Interviewer: The target is 2-amino-4-hydroxy-6-hydroxymethyldihydropteridine pyrophosphokinase from Bacteroidia.

Its sequence is: MHQVFLGIGGNIGNKRLNAEKIYVLAEEELGVILEKSSVYETPPWGFQAEENFWNQVLYIETGLEPEELLFKIEKIEQQFGRKREPGKYSSREMDIDILYFDDLILNEEKLCIPHPRIARRLFVLVPLVEIAPGFIHPQFKLTNRQLLAQCDDNAQIKKIEL

The starting minibinder is: SRRRERRMLRRLRRRMEHKLADFEGLEAAGEVPPPAFVDRVREVLEQLPHFREHHHHLDGEERRIIRELLSKGERALPLLEAAEAAQQ

Modelled complex:
Amino acid sequence: MHQVFLGIGGNIGNKRLNAEKIYVLAEEELGVILEKSSVYETPPWGFQAEENFWNQVLYIETGLEPEELLFKIEKIEQQFGRKREPGKYSSREMDIDILYFDDLILNEEKLCIPHPRIARRLFVLVPLVEIAPGFIHPQFKLTNRQLLAQCDDNAQIKKIEL
Amino acid sequence: SRRRERRMLRRLRRRMEHKLADFEGLEAAGEVPPPAFVDRVREVLEQLPHFREHHHHLDGEERRIIRELLSKGERALPLLEAAEAAQQ
Repeated sequence: MHQVFLGIGGNIGNKRLNAEKIYVLAEEELGVILEKSSVYETPPWGFQAEENFWNQVLYIETGLEPEELLFKIEKIEQQFGRKREPGKYSSREMDIDILYFDDLILNEEKLCIPHPRIARRLFVLVPLVEIAPGFIHPQFKLTNRQLLAQCDDNAQIKKIEL
Repeated sequence: SRRRERRMLRRLRRRMEHKLADFEGLEAAGEVPPPAFVDRVREVLEQLPHFREHHHHLDGEERRIIRELLSKGERALPLLEAAEAAQQ
């Protein structure tokens, strides 16, 4: 069994219904949800949009290996109508990222673990520090608390209720 | 059901084990546990007695697991709270 942190979120559709649907699908297809962070709202990152993003971190236990986990994540995202455009951020109902997978370091064209942007994003670090402040990033050898302390992202982060 | 009860206990056990390991990471780094983390540890500790009170058909192994987790958590929680307070 593997310890995995997933980042979930989106900026369109019914946020509460999308979150509730993802919890069911994650338990059916990915593994056991052991803990959920609070939900955090942020302004649109990297582009101009009228809708704020919501973000949450899930802590799961899974029997899936990294490639199969990614495959099932992609199938779940397709159920939400996810569309990827090269070189652009776009509005989306649901985005699911693998943040950490045990202490694995994997750098492949289609899959990087840990997620390469953890240390630069408050909307990832704030919820991670809420539920796993002492978990050590396997490459940087720093805790999530330490990564948050040195993060220079100026995004406004707000804990919300869905 | 008996299967649902075992699943719930396994989840609580895993959560507590991960909280304790996370605390070890904070200690090794010389970091103060954040209030939200201390709240989460307290939350898990509150769920264990409640689970025991509402699931009277636990076997001897399951009761032993609960006692072990409570013992570990009750030893850890004052240390976490003291570490948090010392940074204020």

Designer: Every structure and binding outcome here is predicted from a computed model, not measured.

Interviewer: What does D to T at position 22, in the binder's first helix, do?

Designer: Predicted affinity is much lower. D22 lies against the target's A132, P133 and G134 and hydrogen-bonds to the backbone of G134 and F135. The mutant cannot be placed reliably, so I can only infer that branched threonine fits this loop poorly.

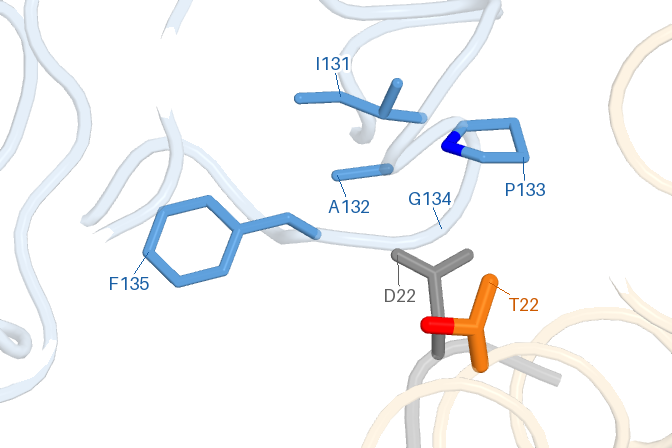
D (gray) to T (orange) at position 22, with target residues I131 to F135 in blue. Here and below, any dashes link polar atoms that lie close in one sampled model; only those that persist from model to model count as bonds in the text.

Interviewer: And F to L at position 37, in the second helix?

Designer: That is expected to hurt badly. F37 rests on target P133, while leucine finds no lasting contact, perhaps lacking the ring's reach. Binder R15 also loses its salt bridge to target E35.

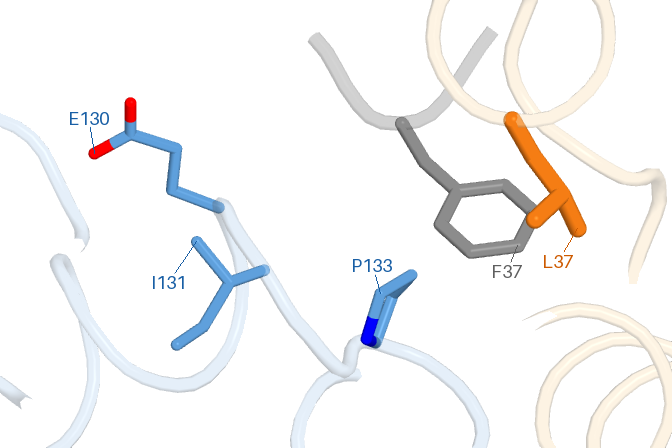
F to L at position 37, with target E130, I131 and P133.

Interviewer: What about D to E at position 22?

Designer: It is predicted to destabilize the complex greatly. Glutamate keeps the hydrogen bonds to the target backbone but trades contact with P133 for F135. The charge is the same, so its extra length is the likely problem.

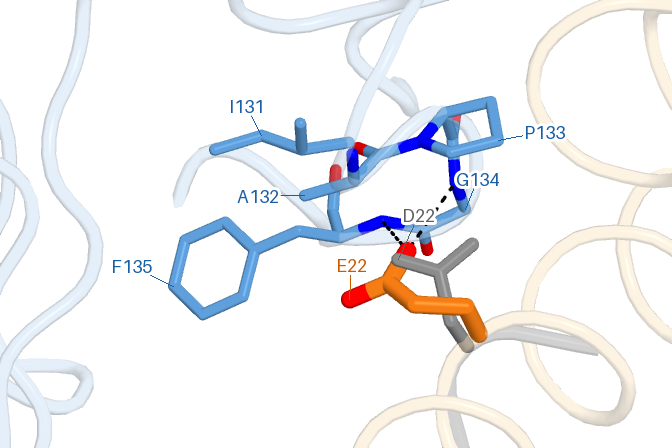
D to E at position 22, beside target residues I131 to F135.

Interviewer: How does R to Q at position 40, in the second helix, fare?

Designer: Predicted affinity is about the same. R40 forms salt bridges with target E35 and E130 and hydrogen-bonds to the K36 backbone. Glutamine bonds to the E130 backbone instead, which suggests those salt bridges are replaceable. R40 stays.

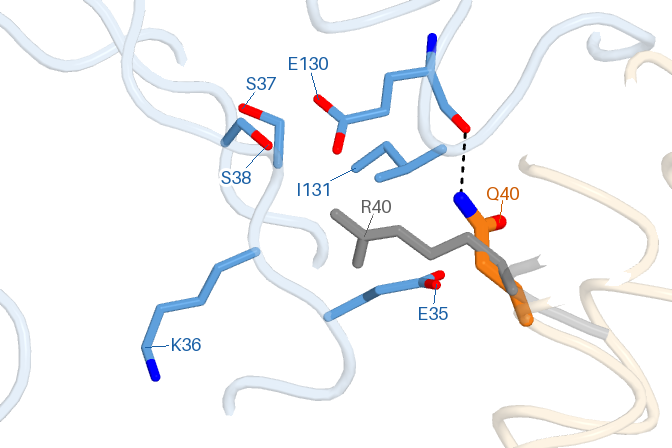
R to Q at position 40, with target E35, K36, E130 and I131.

Interviewer: What happens with E to W at position 31, in the loop after the first helix?

Designer: Predicted affinity is far lower. E31 touches target R145 and Q146, pairing its charge with R145. Bulky, neutral tryptophan cannot form that salt bridge, though without a dependable model of this complex the cause is uncertain.

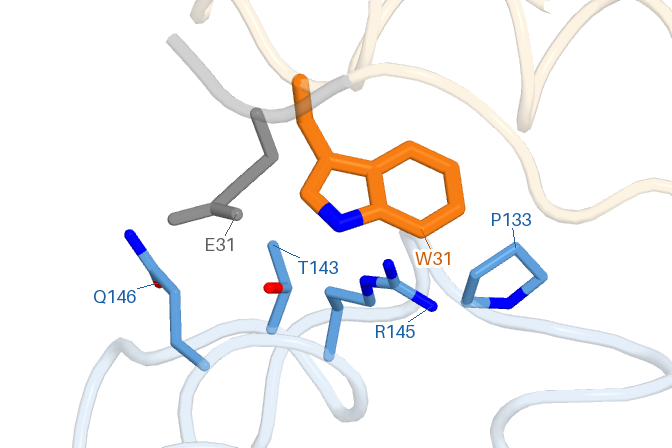
E to W at position 31, with target P133, T143, R145 and Q146.

Interviewer: And D to Y at position 22?

Designer: It is expected to hurt severely. No trustworthy binding arrangement emerges. Plausibly the large ring cannot fit where aspartate meets the target backbone.

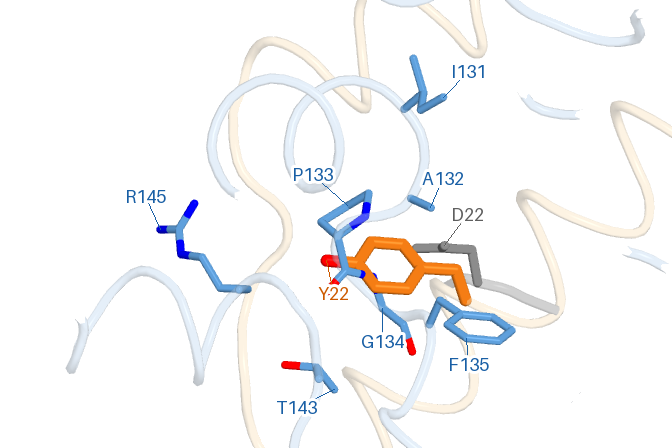
D to Y at position 22, with the mutant overlaid on the earlier pose near target I131 to F135, T143 and R145.

Interviewer: What about P to H at position 34, in the binder's loop?

Designer: This mutant has much lower predicted affinity. P34 nestles against target P133 and R145, whereas histidine holds no steady contact. Proline's compact ring may both fit that surface and stiffen the loop.

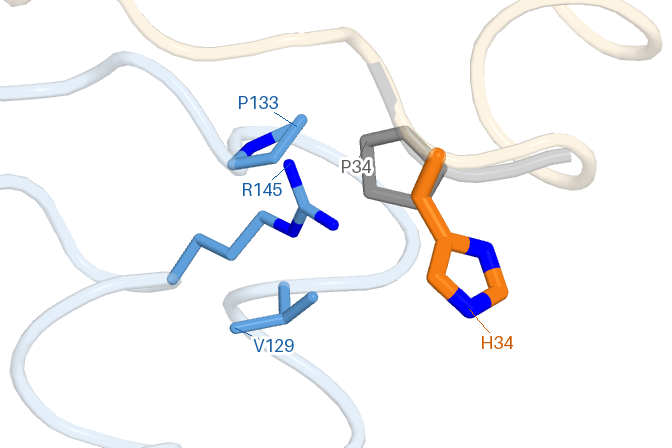
P to H at position 34, with target V129, P133 and R145.

Interviewer: How about R to H at position 40?

Designer: It is predicted to destabilize the complex strongly. Histidine hydrogen-bonds to target E35 and touches I131, but the salt bridges and the K36 backbone bond disappear. Since glutamine is tolerated, reaching the target backbone may matter more than charge.

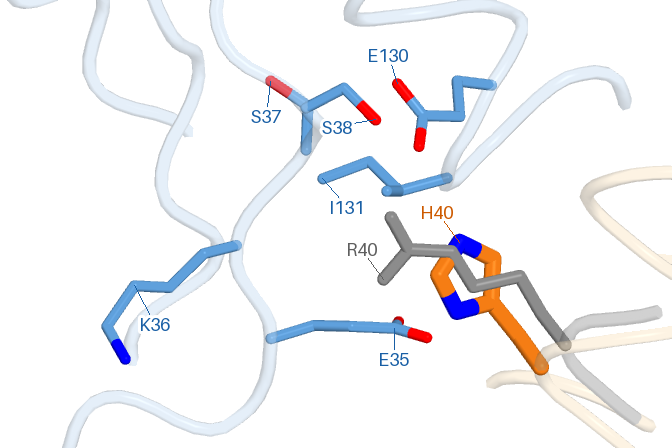
R to H at position 40, with target E35, K36, E130 and I131.

Interviewer: And D to N at position 22?

Designer: Predicted affinity is higher, making this the best design so far. Asparagine keeps the bonds to the target's G134 and F135 backbone, though it leaves P133. Binder H18 gains contact with target A132, while binder K19 loses its bond to the target's I131 backbone. I infer that this site suits aspartate's size and shape but prefers a neutral group, which is easier to withdraw from water.

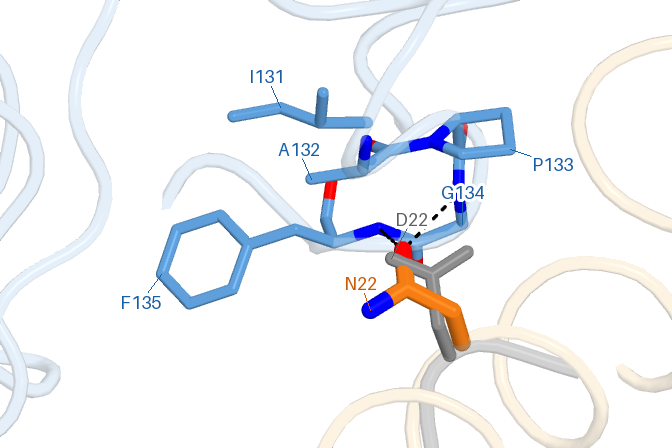
D to N at position 22, beside target residues I131 to F135.

Interviewer: With N22 carried forward, what does R to E at position 67 do?

Designer: It is expected neither to help nor to hurt. This third-helix position has no persistent target contact with either residue, which probably explains why reversing its charge matters little. R67 stays.

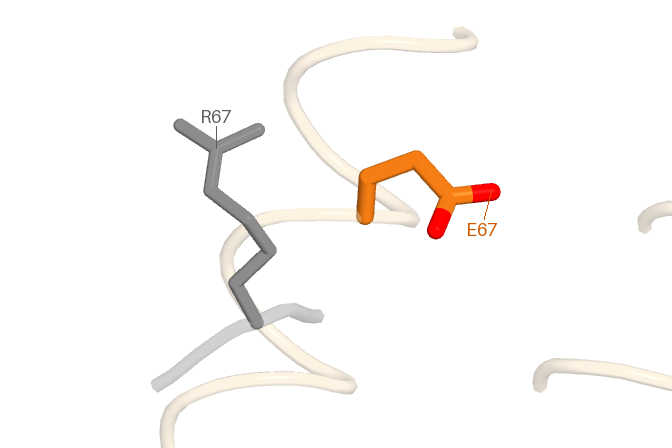
R to E at position 67, with the old binder overlaid on the new pose and no target residue near enough to draw.

Interviewer: What about K to H at position 19, in the first helix?

Designer: That is predicted to stabilize the complex, so H19 joins N22 in the best design so far. Lysine's salt bridge with target E35 becomes a hydrogen bond from histidine. The less flexible side chain may be easier to hold in place, but the contacts alone don't explain the gain.

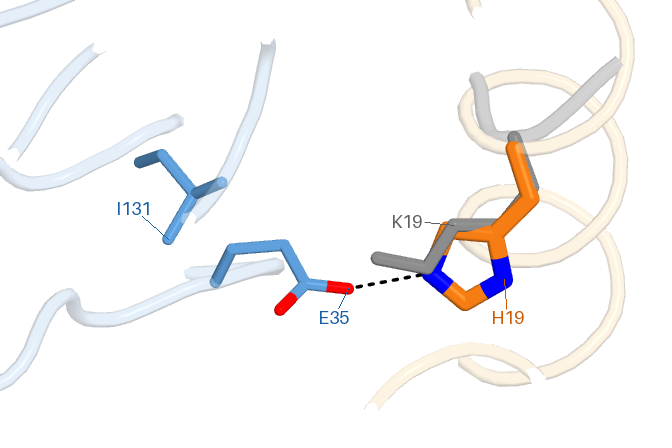
K to H at position 19, with target E35 and I131.

Interviewer: And V to P at position 32, in the loop?

Designer: Predicted affinity is lower than for the best design so far. Proline keeps valine's backbone hydrogen bond to target R145 and also presses against that residue, but binder P34 loses its own R145 contact. A more constrained loop may seat less well.

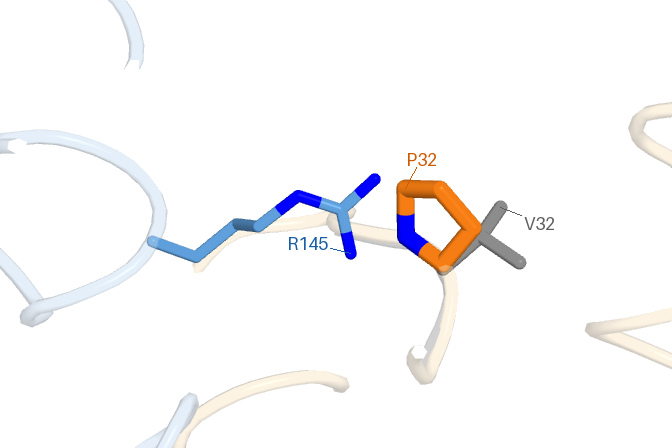
V to P at position 32, with target R145.

Interviewer: How does R to V at position 40 fare?

Designer: It is expected to hurt a great deal. Valine only grazes target E35, giving up arginine's salt bridges and its bond to the K36 backbone. A short, nonpolar side chain apparently cannot supply the polar reach of arginine or glutamine.

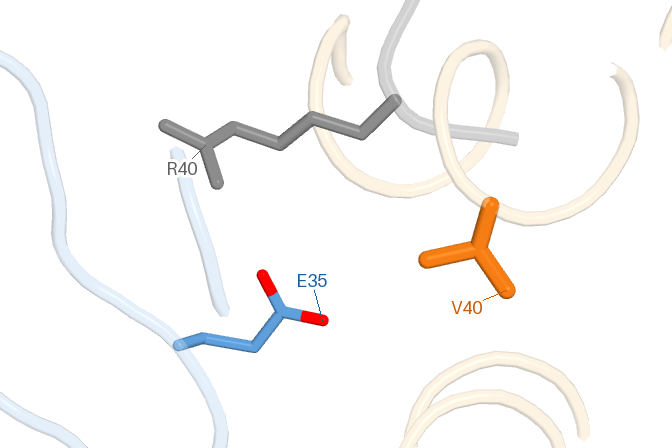
R to V at position 40, with the old binder overlaid on the new pose near target E35.

Interviewer: What does H to W at position 18, in the first helix, do?

Designer: Predicted affinity is much lower. In the best design so far, H18 sits against target F5, Y59 and A132 and hydrogen-bonds to the I131 backbone. Tryptophan keeps all this and adds F135, so the contacts don't account for the loss. Crowding is one possibility.

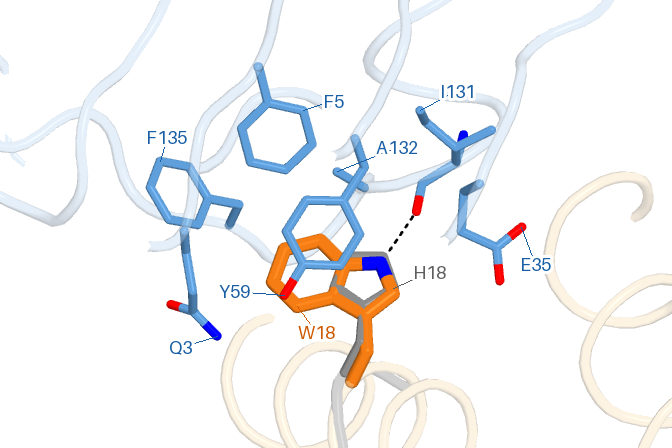
H to W at position 18, with target F5, Y59, I131, A132 and F135.

Interviewer: And F to K at position 37?

Designer: It is predicted to destabilize the complex severely. Lysine still touches target P133 and adds a bond to the I131 backbone, but binder R11 loses contact with target L34, and binder P34 with target R145. Together with the leucine mutant, this suggests that an aromatic face against P133 is hard to replace.

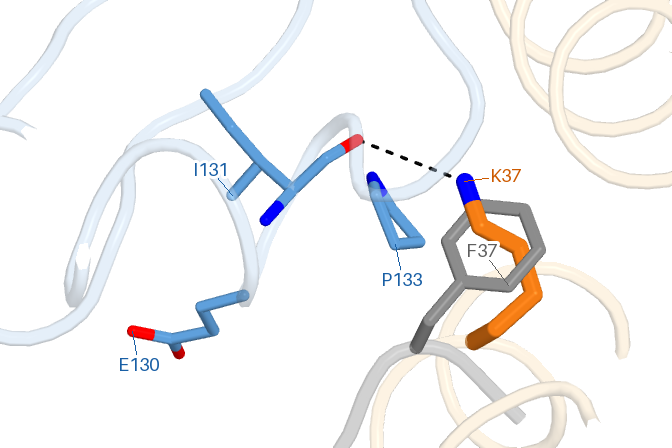
F to K at position 37, with target E130, I131 and P133.

Interviewer: Which design is best overall?

Designer: The one combining D to N at position 22 with K to H at position 19. Its predicted affinity is far higher than the starting design's, and its interface is modelled with confidence.

Its sequence is: SRRRERRMLRRLRRRMEHHLANFEGLEAAGEVPPPAFVDRVREVLEQLPHFREHHHHLDGEERRIIRELLSKGERALPLLEAAEAAQQ

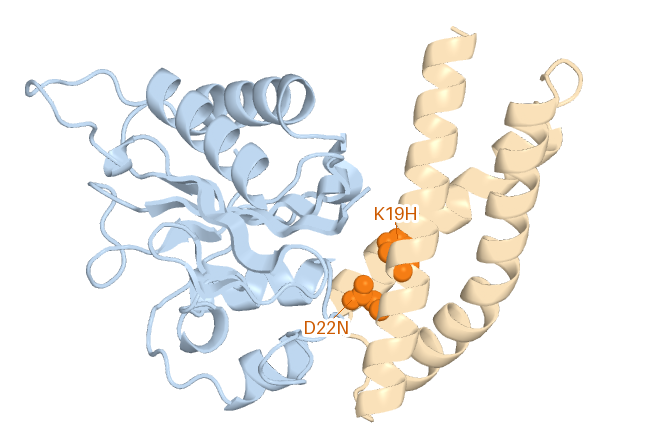
The whole final complex, with the target pale blue, the binder pale orange and the changed side chains N22 and H19 as orange spheres.

Interviewer: So what does this target want from a binder?

Designer: The predictions favor a close fit around target residues E130 to F135. At binder position 22 they favor asparagine, bonding to the target backbone, over aspartate, and strongly over threonine, glutamate or tyrosine. They favor aromatic F37 and compact P34 against target P133, acidic E31 beside target R145, and histidines at positions 18 and 19. Position 40 does best with a long polar side chain that reaches the target backbone, such as arginine or glutamine.

Binder R11, R14 and R15 form modelled salt bridges with target E27, E61 and E35 respectively, and binder L26 covers target P133 and G134, but no mutant tests these positions.

The predictions argue against tryptophan at 18 or 31, proline at 32, histidine at 34, leucine or lysine at 37, and histidine or valine at 40. Suitable size and shape appear to count for more than simply adding contacts.